Designing an antibody against a bacterial UPF0033 domain

The target is a bacterial UPF0033 domain-containing protein: MTPPIDRASLVPGATVDFEDMGCGDLAIALMDAMKPLQPGQILKVRALDSGAVEDIPAWCRMRGHALLLSPDEQDREHYYIQKGA

The starting antibody Fv is: VH: EVQLQESGPSLVKPSQTLSLTCSVTGDSITSRAWSWIRKFPGNKLEYMGYILYLGTTRYHPSLKSRISITRDTSKNQYYLQLNSVTTEDTATYYCARYSGKYWGQGTSVTVSS VL: DIVLTQSPATLSVTPGDSVSLSCRASQSIRDNLHWYQQKSHESPRLLIKYASKLESGIPSRFSGSGSGTDFTLSINSVETEDFGMYFCQQNRESPLTFGGGTKLEIK

This is the structural model for those sequences.
Amino acid sequence: MTPPIDRASLVPGATVDFEDMGCGDLAIALMDAMKPLQPGQILKVRALDSGAVEDIPAWCRMRGHALLLSPDEQDREHYYIQKGA
Amino acid sequence: EVQLQESGPSLVKPSQTLSLTCSVTGDSITSRAWSWIRKFPGNKLEYMGYILYLGTTRYHPSLKSRISITRDTSKNQYYLQLNSVTTEDTATYYCARYSGKYWGQGTSVTVSS
Amino acid sequence: DIVLTQSPATLSVTPGDSVSLSCRASQSIRDNLHWYQQKSHESPRLLIKYASKLESGIPSRFSGSGSGTDFTLSINSVETEDFGMYFCQQNRESPLTFGGGTKLEIK
């Protein structure tokens, strides 16, 4: 039903750079960064840990957030997460 | 260039609170995660904890009842408080950016009567 | 807690020798293993991230390998400036932990 998400159309409500933070700390860091956002707002996350490609989607599913974009050929470092209810 | 510098007392009496300051230049403390790490006599390193972008903290479980990491964003500084110290807290204390790329020079703290 | 066991505790070598330092994790940490050097009276210096990724500004004689539980730091042709302590560190799980260290000393 919906067109592919256009990275340029996403307006982050907050941006954070977690650098190489590993999965053991990543969940706490994501909860911290999401706190000030309202449902529907977008968190832009830079995460370099190799496990983040699996850990961030799993965290989103567990918390009820929408993972709008993951790193790809256009942007190798960022995730865009929309806060759920 | 990012630089970190520890400051605080070099001698603290048992049962008192150890208070240290990390002054950060060249980076904003609200854009990164920031850590306290200590090295004991005998070259054993312990990761004490860190403070995140909006002030949430995480501490080593063995220290959780005694440790507090706080910050003052207007001064671009973050702090360590360690309550009820004993001689076993004698160590060199480092502040560092979480990534491990930037460290302070370390400050030696002795806990002694 | 994930225990990192480093061996040997001390390694005595002559400049020009090539050496390997071991770090073993008590459970799998995938590639979340990082290497630091610490010389006397200095702060730790990050050498390698993610088991094998050499940090910018670190000489190419340093390299790392391994995944899971067994990791190695290699120094090809040790130089006099390389003597000191070497620590591995994991960030797979909290609490973050360091190995006990290997002292690299001149023979």

The site is acidic, running from a strand bearing Asp17 through a loop with Glu19 and Asp20 to a helix with Asp25 and Asp32. Asp49 lies in another loop. Antibody residues carry H: (heavy) or L: (light), target residues have no prefix, and numbering is sequential along each chain. All structures and outcomes here are computed predictions, untested by experiment.

Q: H:Thr56 in CDR-H2 hydrogen-bonds to Asp32, while H:Tyr98 in CDR-H3 bonds to Asp25 and lies against Asp20 and Met21. What does H:T56G + H:Y98R do?

A: It ranks far below the start, with no reliable placement on the target. Losing hydrogen bonds to both aspartates may be responsible.

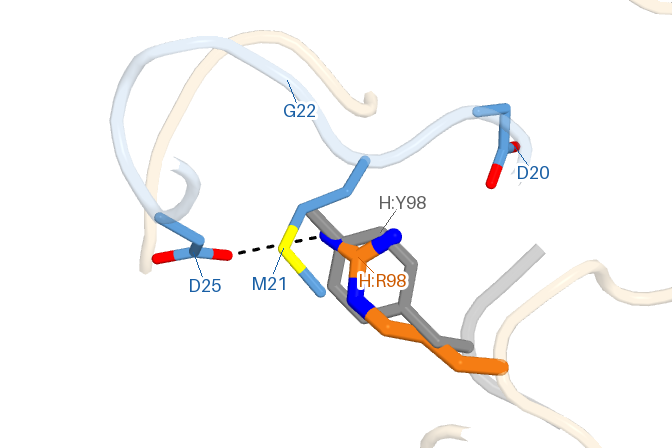
H:Y98R near Asp20, Met21 and Asp25, with the old side chain gray, the new one orange and target residues blue. The close-ups each come from a single predicted structure, whose polar contacts are dashed; the text follows the consensus of the predictions, so the two can differ.

Q: L:Arg30 in CDR-L1 only grazes Gly51 and Glu54. How does L:R30Y fare?

A: The predicted effect is negative. Tyrosine finds no lasting contact, and L:Ser94 loses its hydrogen bond to Asp25. Arginine may offer useful attraction to the acidic surface even from the rim.

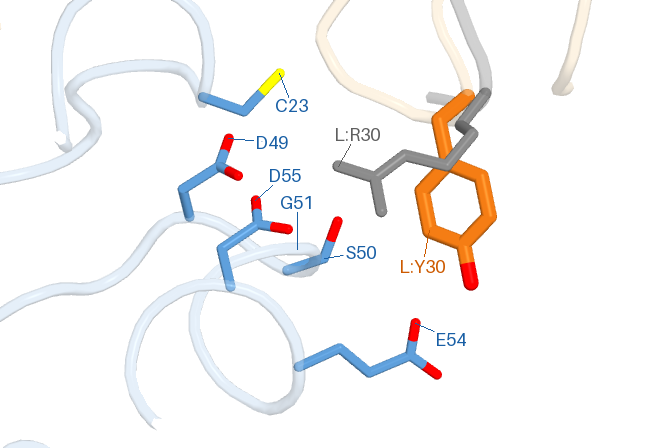
L:R30Y near Asp49, Gly51 and Glu54.

Q: H:Ser31 in CDR-H1 brushes Asp17, and framework residue L:Lys49 forms a salt bridge with Asp20. What about H:S31G + L:K49L?

A: The pair is predicted to be neutral, so the start remains the running best. Glycine makes a backbone hydrogen bond with Asp17, leucine still touches Asp20, and L:His34 bonds to Asp20. The new bonds may offset the lost bridge.

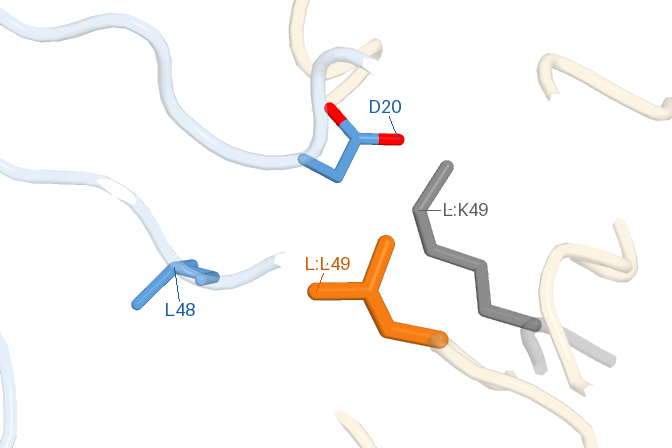
L:K49L beside Asp20 and Leu48.

Q: L:Tyr50 in CDR-L2 bonds to the backbone of Asp20 and Asp49. In CDR-L3, L:Asn91 bonds to the Asp20 backbone and L:Leu96 skims Asp25, the partner of H:Tyr98. Where does H:Y98R + L:Y50H + L:N91Y + L:L96G rank?

A: Far lower, and without a dependable docked structure. Disturbing so many hydrogen bonds around Asp20 and Asp25 is a plausible cause.

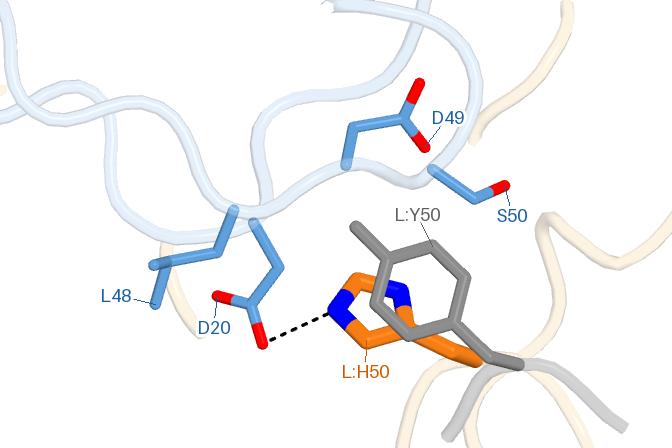
L:Y50H near Asp20, Leu48 and Asp49.

Q: H:Leu54 in CDR-H2 rests against Asp32 and Pro36, its backbone bonded to Asp32. What follows from H:L54F?

A: The mutation is predicted to be beneficial and is carried forward. Phenylalanine keeps those contacts and reaches Ala33 and Lys35, while the backbones of H:Tyr53 and H:Gly55 also bond to Asp32. The larger ring probably covers the helix end better and settles the loop.

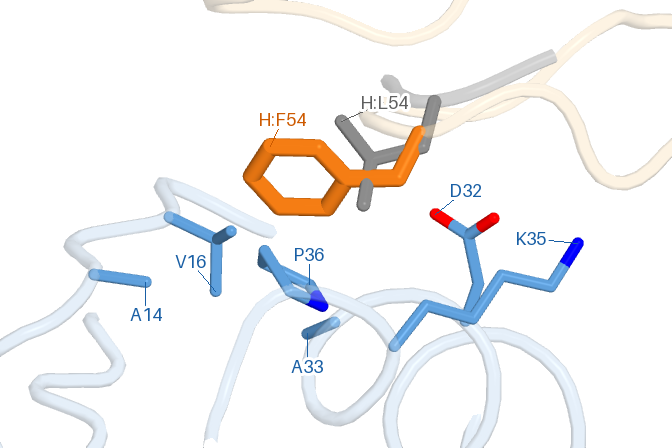
H:L54F beside Asp32, Ala33, Lys35 and Pro36.

Q: L:Asp31 in CDR-L1 now only brushes Ser50, as L:Leu96 does Asp25. How does L:D31T + L:L96F compare?

A: It ranks below the running best. Threonine has no stable partner, phenylalanine remains marginal, and H:Tyr50 loses its packing against Asp25. The extra bulk may nudge neighbours out of place.

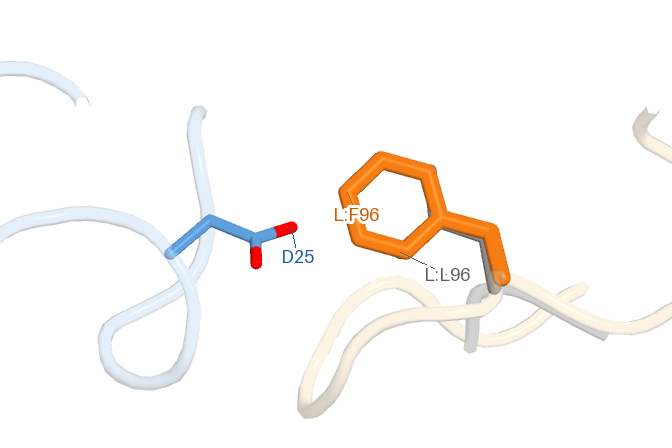
L:L96F near Asp25.

Q: H:Phe54 covers the patch from Asp32 to Pro36, and L:Leu96 scarcely meets Asp25. What happens with H:F54E + L:L96F?

A: This candidate is predicted to be strongly damaging. Glutamate touches Ile28 and Asp32, H:Leu52 shifts toward Asp25, and L:Phe96 has no steady partner. Repulsion from Asp32 and loss of the H:Phe54 ring probably both contribute.

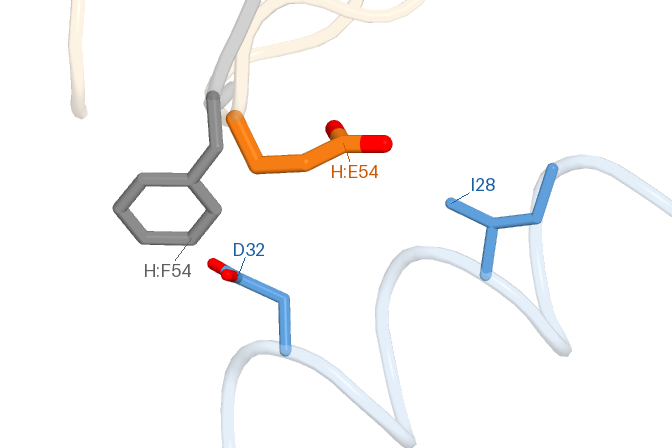
H:F54E near Ile28 and Asp32, with the old binder laid onto the new pose.

Q: What does H:F54R alone do at that same patch?

A: It ranks lower. Arginine retains the Asp32 and Pro36 contacts but gives up Ala33 and Lys35, and H:Gly55 loses its bond. This position seems to favor an aromatic surface over either charge.

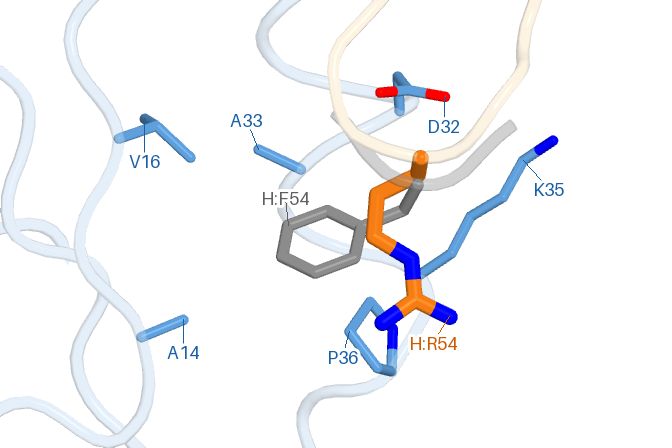
H:F54R beside Asp32, Ala33, Lys35 and Pro36.

Q: L:Asn32 in CDR-L1 hydrogen-bonds to Asp49, and L:Ser94 in CDR-L3 grazes Asp25. How does L:N32R + L:S94E fare?

A: The predicted effect is strongly negative. Arginine forms a salt bridge with Asp55, but glutamate sits close to Asp25, which loses its bridge to H:Arg58. The opposing acids likely cost more than the new pairing returns.

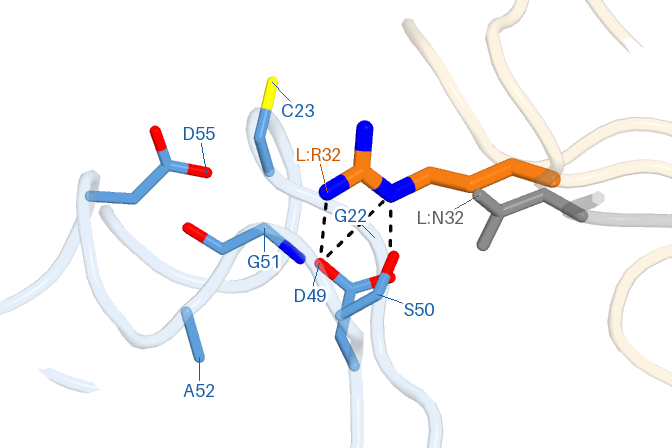
L:N32R near Asp49 and Asp55.

Q: In CDR-H2, H:Tyr50 bonds to Asp25, H:Leu52 meets Ile28, Ala29 and Asp32, and H:Tyr53 lies along Val16 to Phe18. L:Arg30 skims Asp49 and Gly51. What about H:Y50T + H:L52P + H:Y53K + L:R30Y?

A: It ranks far lower, and its position on the target is uncertain. Stripping so much aromatic and nonpolar surface from CDR-H2 probably undermines the fit, though no single mutation can be blamed.

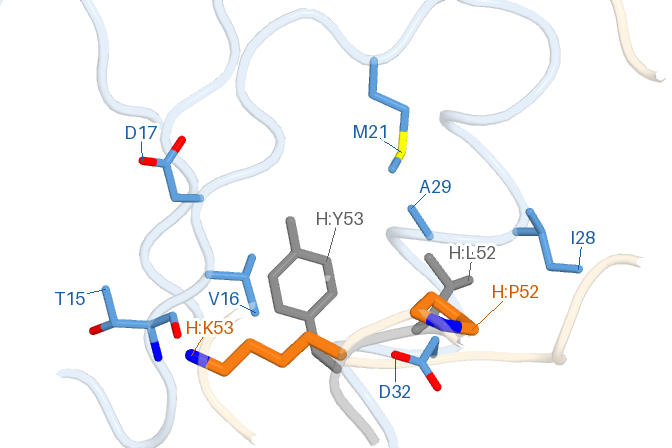
H:Y53K + H:L52P near Val16, Asp17, Ile28 and Asp32, with the variant laid onto the earlier pose.

Q: H:Leu52 sits on the helix, L:Arg30 at the rim near Gly51, L:Tyr50 against Asp20 and Asp49, and L:Arg92 of CDR-L3 against Cys23 and Gly24. What does H:L52I + L:R30L + L:Y50R + L:R92H do?

A: It is predicted to be deleterious. L:Arg50 gains a salt bridge with Asp20 and histidine preserves the old contacts, but isoleucine misses Ile28 and L:Leu30 hardly reaches Ser50. Poorer helix coverage, with L:Asp31 now close to the like-charged Asp49, may outweigh the bridge.

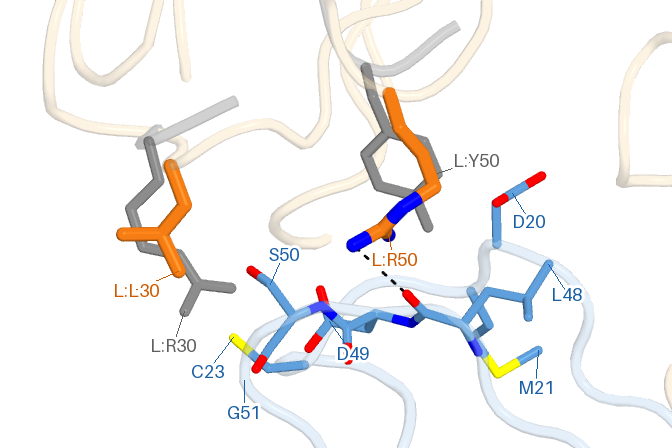
L:Y50R + L:R30L near Asp20, Leu48 and Ser50.

Q: H:Tyr98 touches Met21 and bonds to Asp25, while L:Asn91 bonds to the Asp20 backbone. Where does H:Y98R + L:N91P land?

A: Below the running best. Arginine pairs with Asp25 but leaves Met21, and proline only grazes Asp25. Proline cannot donate asparagine's hydrogen bond, which may account for part of the drop.

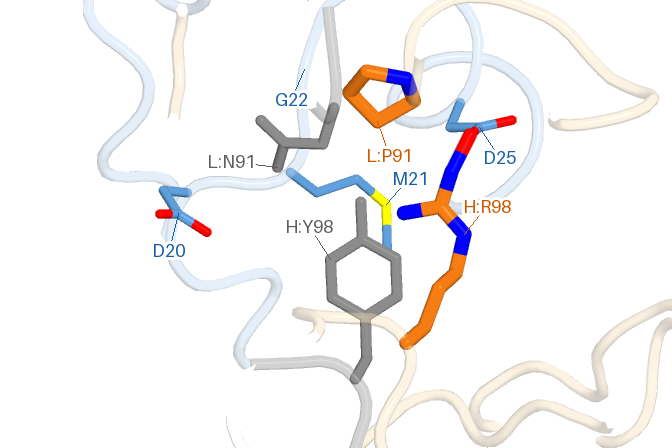
H:Y98R + L:N91P near Asp20, Met21 and Asp25.

Q: H:Ser31 has no lasting contact, H:Tyr53 bonds to Asp17 and Asp32, L:Tyr50 bonds to the Asp20 backbone, and L:Ser94 brushes Asp25. What follows from H:S31K + H:Y53P + L:Y50H + L:S94N?

A: The predicted effect is positive, making this the running best. Lysine gains a backbone hydrogen bond with Asp17. Proline stays against Val16 and Phe18, and histidine against Asp20, both without the former hydrogen bonds, while asparagine remains peripheral. Added positive charge or a stiffer loop may help, but the contacts alone do not explain the gain.

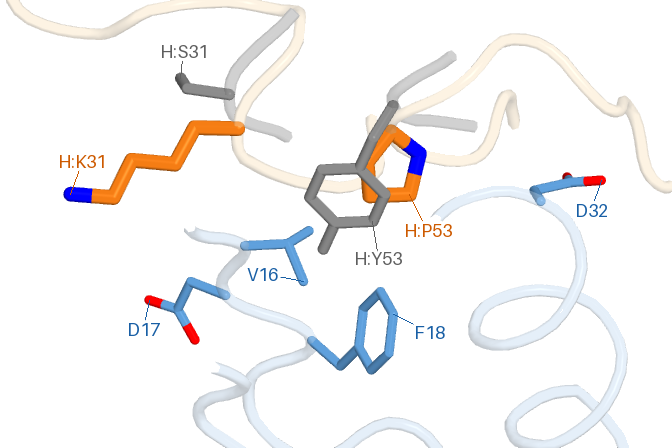
H:Y53P + H:S31K near Val16, Asp17 and Phe18.

Q: H:Lys31 and H:Pro53 now line Val16 to Phe18, L:His50 touches Asp20, and H:Tyr98 meets Asp20 and Met21. How does H:K31S + H:P53Y + H:Y98R + L:H50Y compare?

A: It ranks far lower. Serine loses the Asp17 bond, H:Tyr53 regains its bonds, L:Tyr50 touches Asp20, and arginine meets Met21 and pairs with Asp25. The reversions may undo the previous gain. Arginine may also crowd H:Tyr50, whose packing against Asp25 is lost here, as it is with H:Y98R + L:N91P.

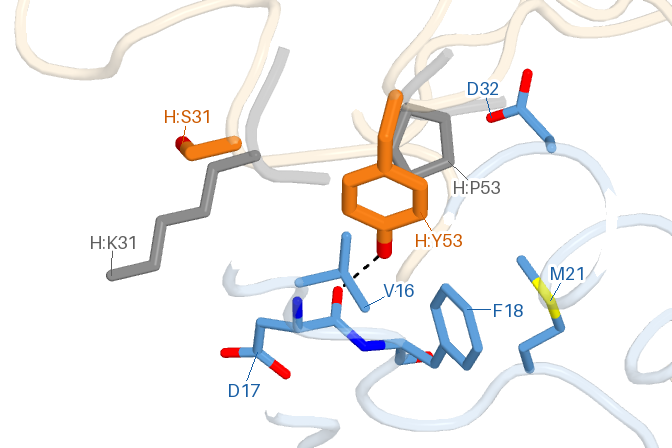
H:P53Y + H:K31S near Val16, Asp17, Phe18 and Asp32.

Q: In the running best, H:Leu52 touches Met21 and Ala29, and L:His50 touches Asp20. What happens with H:L52F + L:H50L?

A: The pair is predicted to be advantageous and is kept. Phenylalanine extends to Asp25, Ile28 and Asp32, leucine adds Leu48, and the backbones of H:Phe54 and H:Gly55 bond to Asp32 again. Fuller nonpolar packing is the likely reason, with credit possibly due to either mutation.

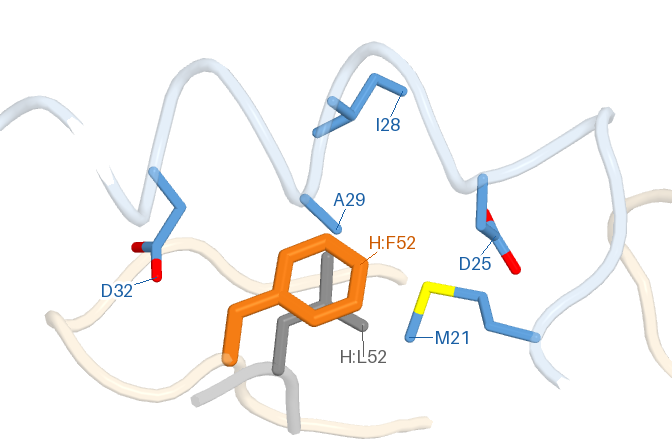
H:L52F among Met21, Asp25, Ile28, Ala29 and Asp32.

This candidate is the overall best, ranking far above the start with a confidently predicted interface: VH: EVQLQESGPSLVKPSQTLSLTCSVTGDSITKRAWSWIRKFPGNKLEYMGYIFPFGTTRYHPSLKSRISITRDTSKNQYYLQLNSVTTEDTATYYCARYSGKYWGQGTSVTVSS VL: DIVLTQSPATLSVTPGDSVSLSCRASQSIRDNLHWYQQKSHESPRLLIKLASKLESGIPSRFSGSGSGTDFTLSINSVETEDFGMYFCQQNRENPLTFGGGTKLEIK

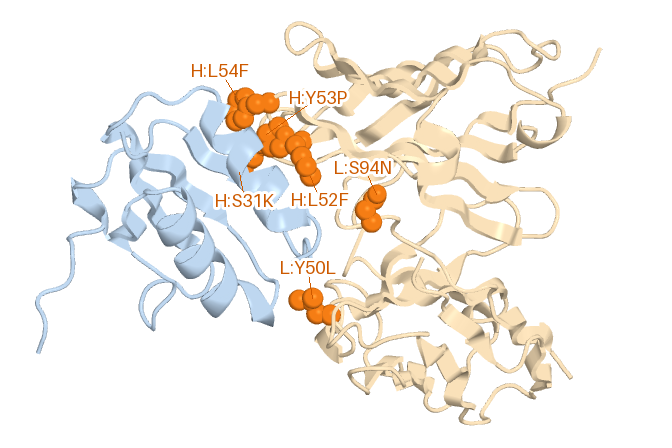
The final complex, with the target pale blue, the binder pale orange and side chains that differ from the start as orange spheres.

The predictions favor a CDR-H2 that covers the target's helix with aromatic rings, H:Phe52 and H:Phe54, while its backbone and H:Thr56 bond to Asp32. Only the benefit of H:Phe54 is shown in isolation. H:Phe52, H:Pro53 against Val16 and Phe18, H:Lys31 beside Asp17, and L:Leu50 against Asp20 and Leu48 all arrive in combinations.

Around this packing, the favored design meets acids with arginines or hydrogen-bond donors: H:Arg32 for Asp17, H:Arg97 for Glu19, H:Arg58 and H:Tyr50 for Asp25, and L:Asn32 for Asp49. It also keeps H:Tyr98 against Met21 and L:Asn91 bonded to the Asp20 backbone.

The predictions argue against charged replacements for H:Phe54, tyrosine in place of L:Arg30, and probably an acid beside Asp25. An acidic target does not welcome arginine everywhere: every candidate containing H:Y98R ranks lower, though always alongside other mutations, and a new salt bridge is no guarantee of tighter predicted binding.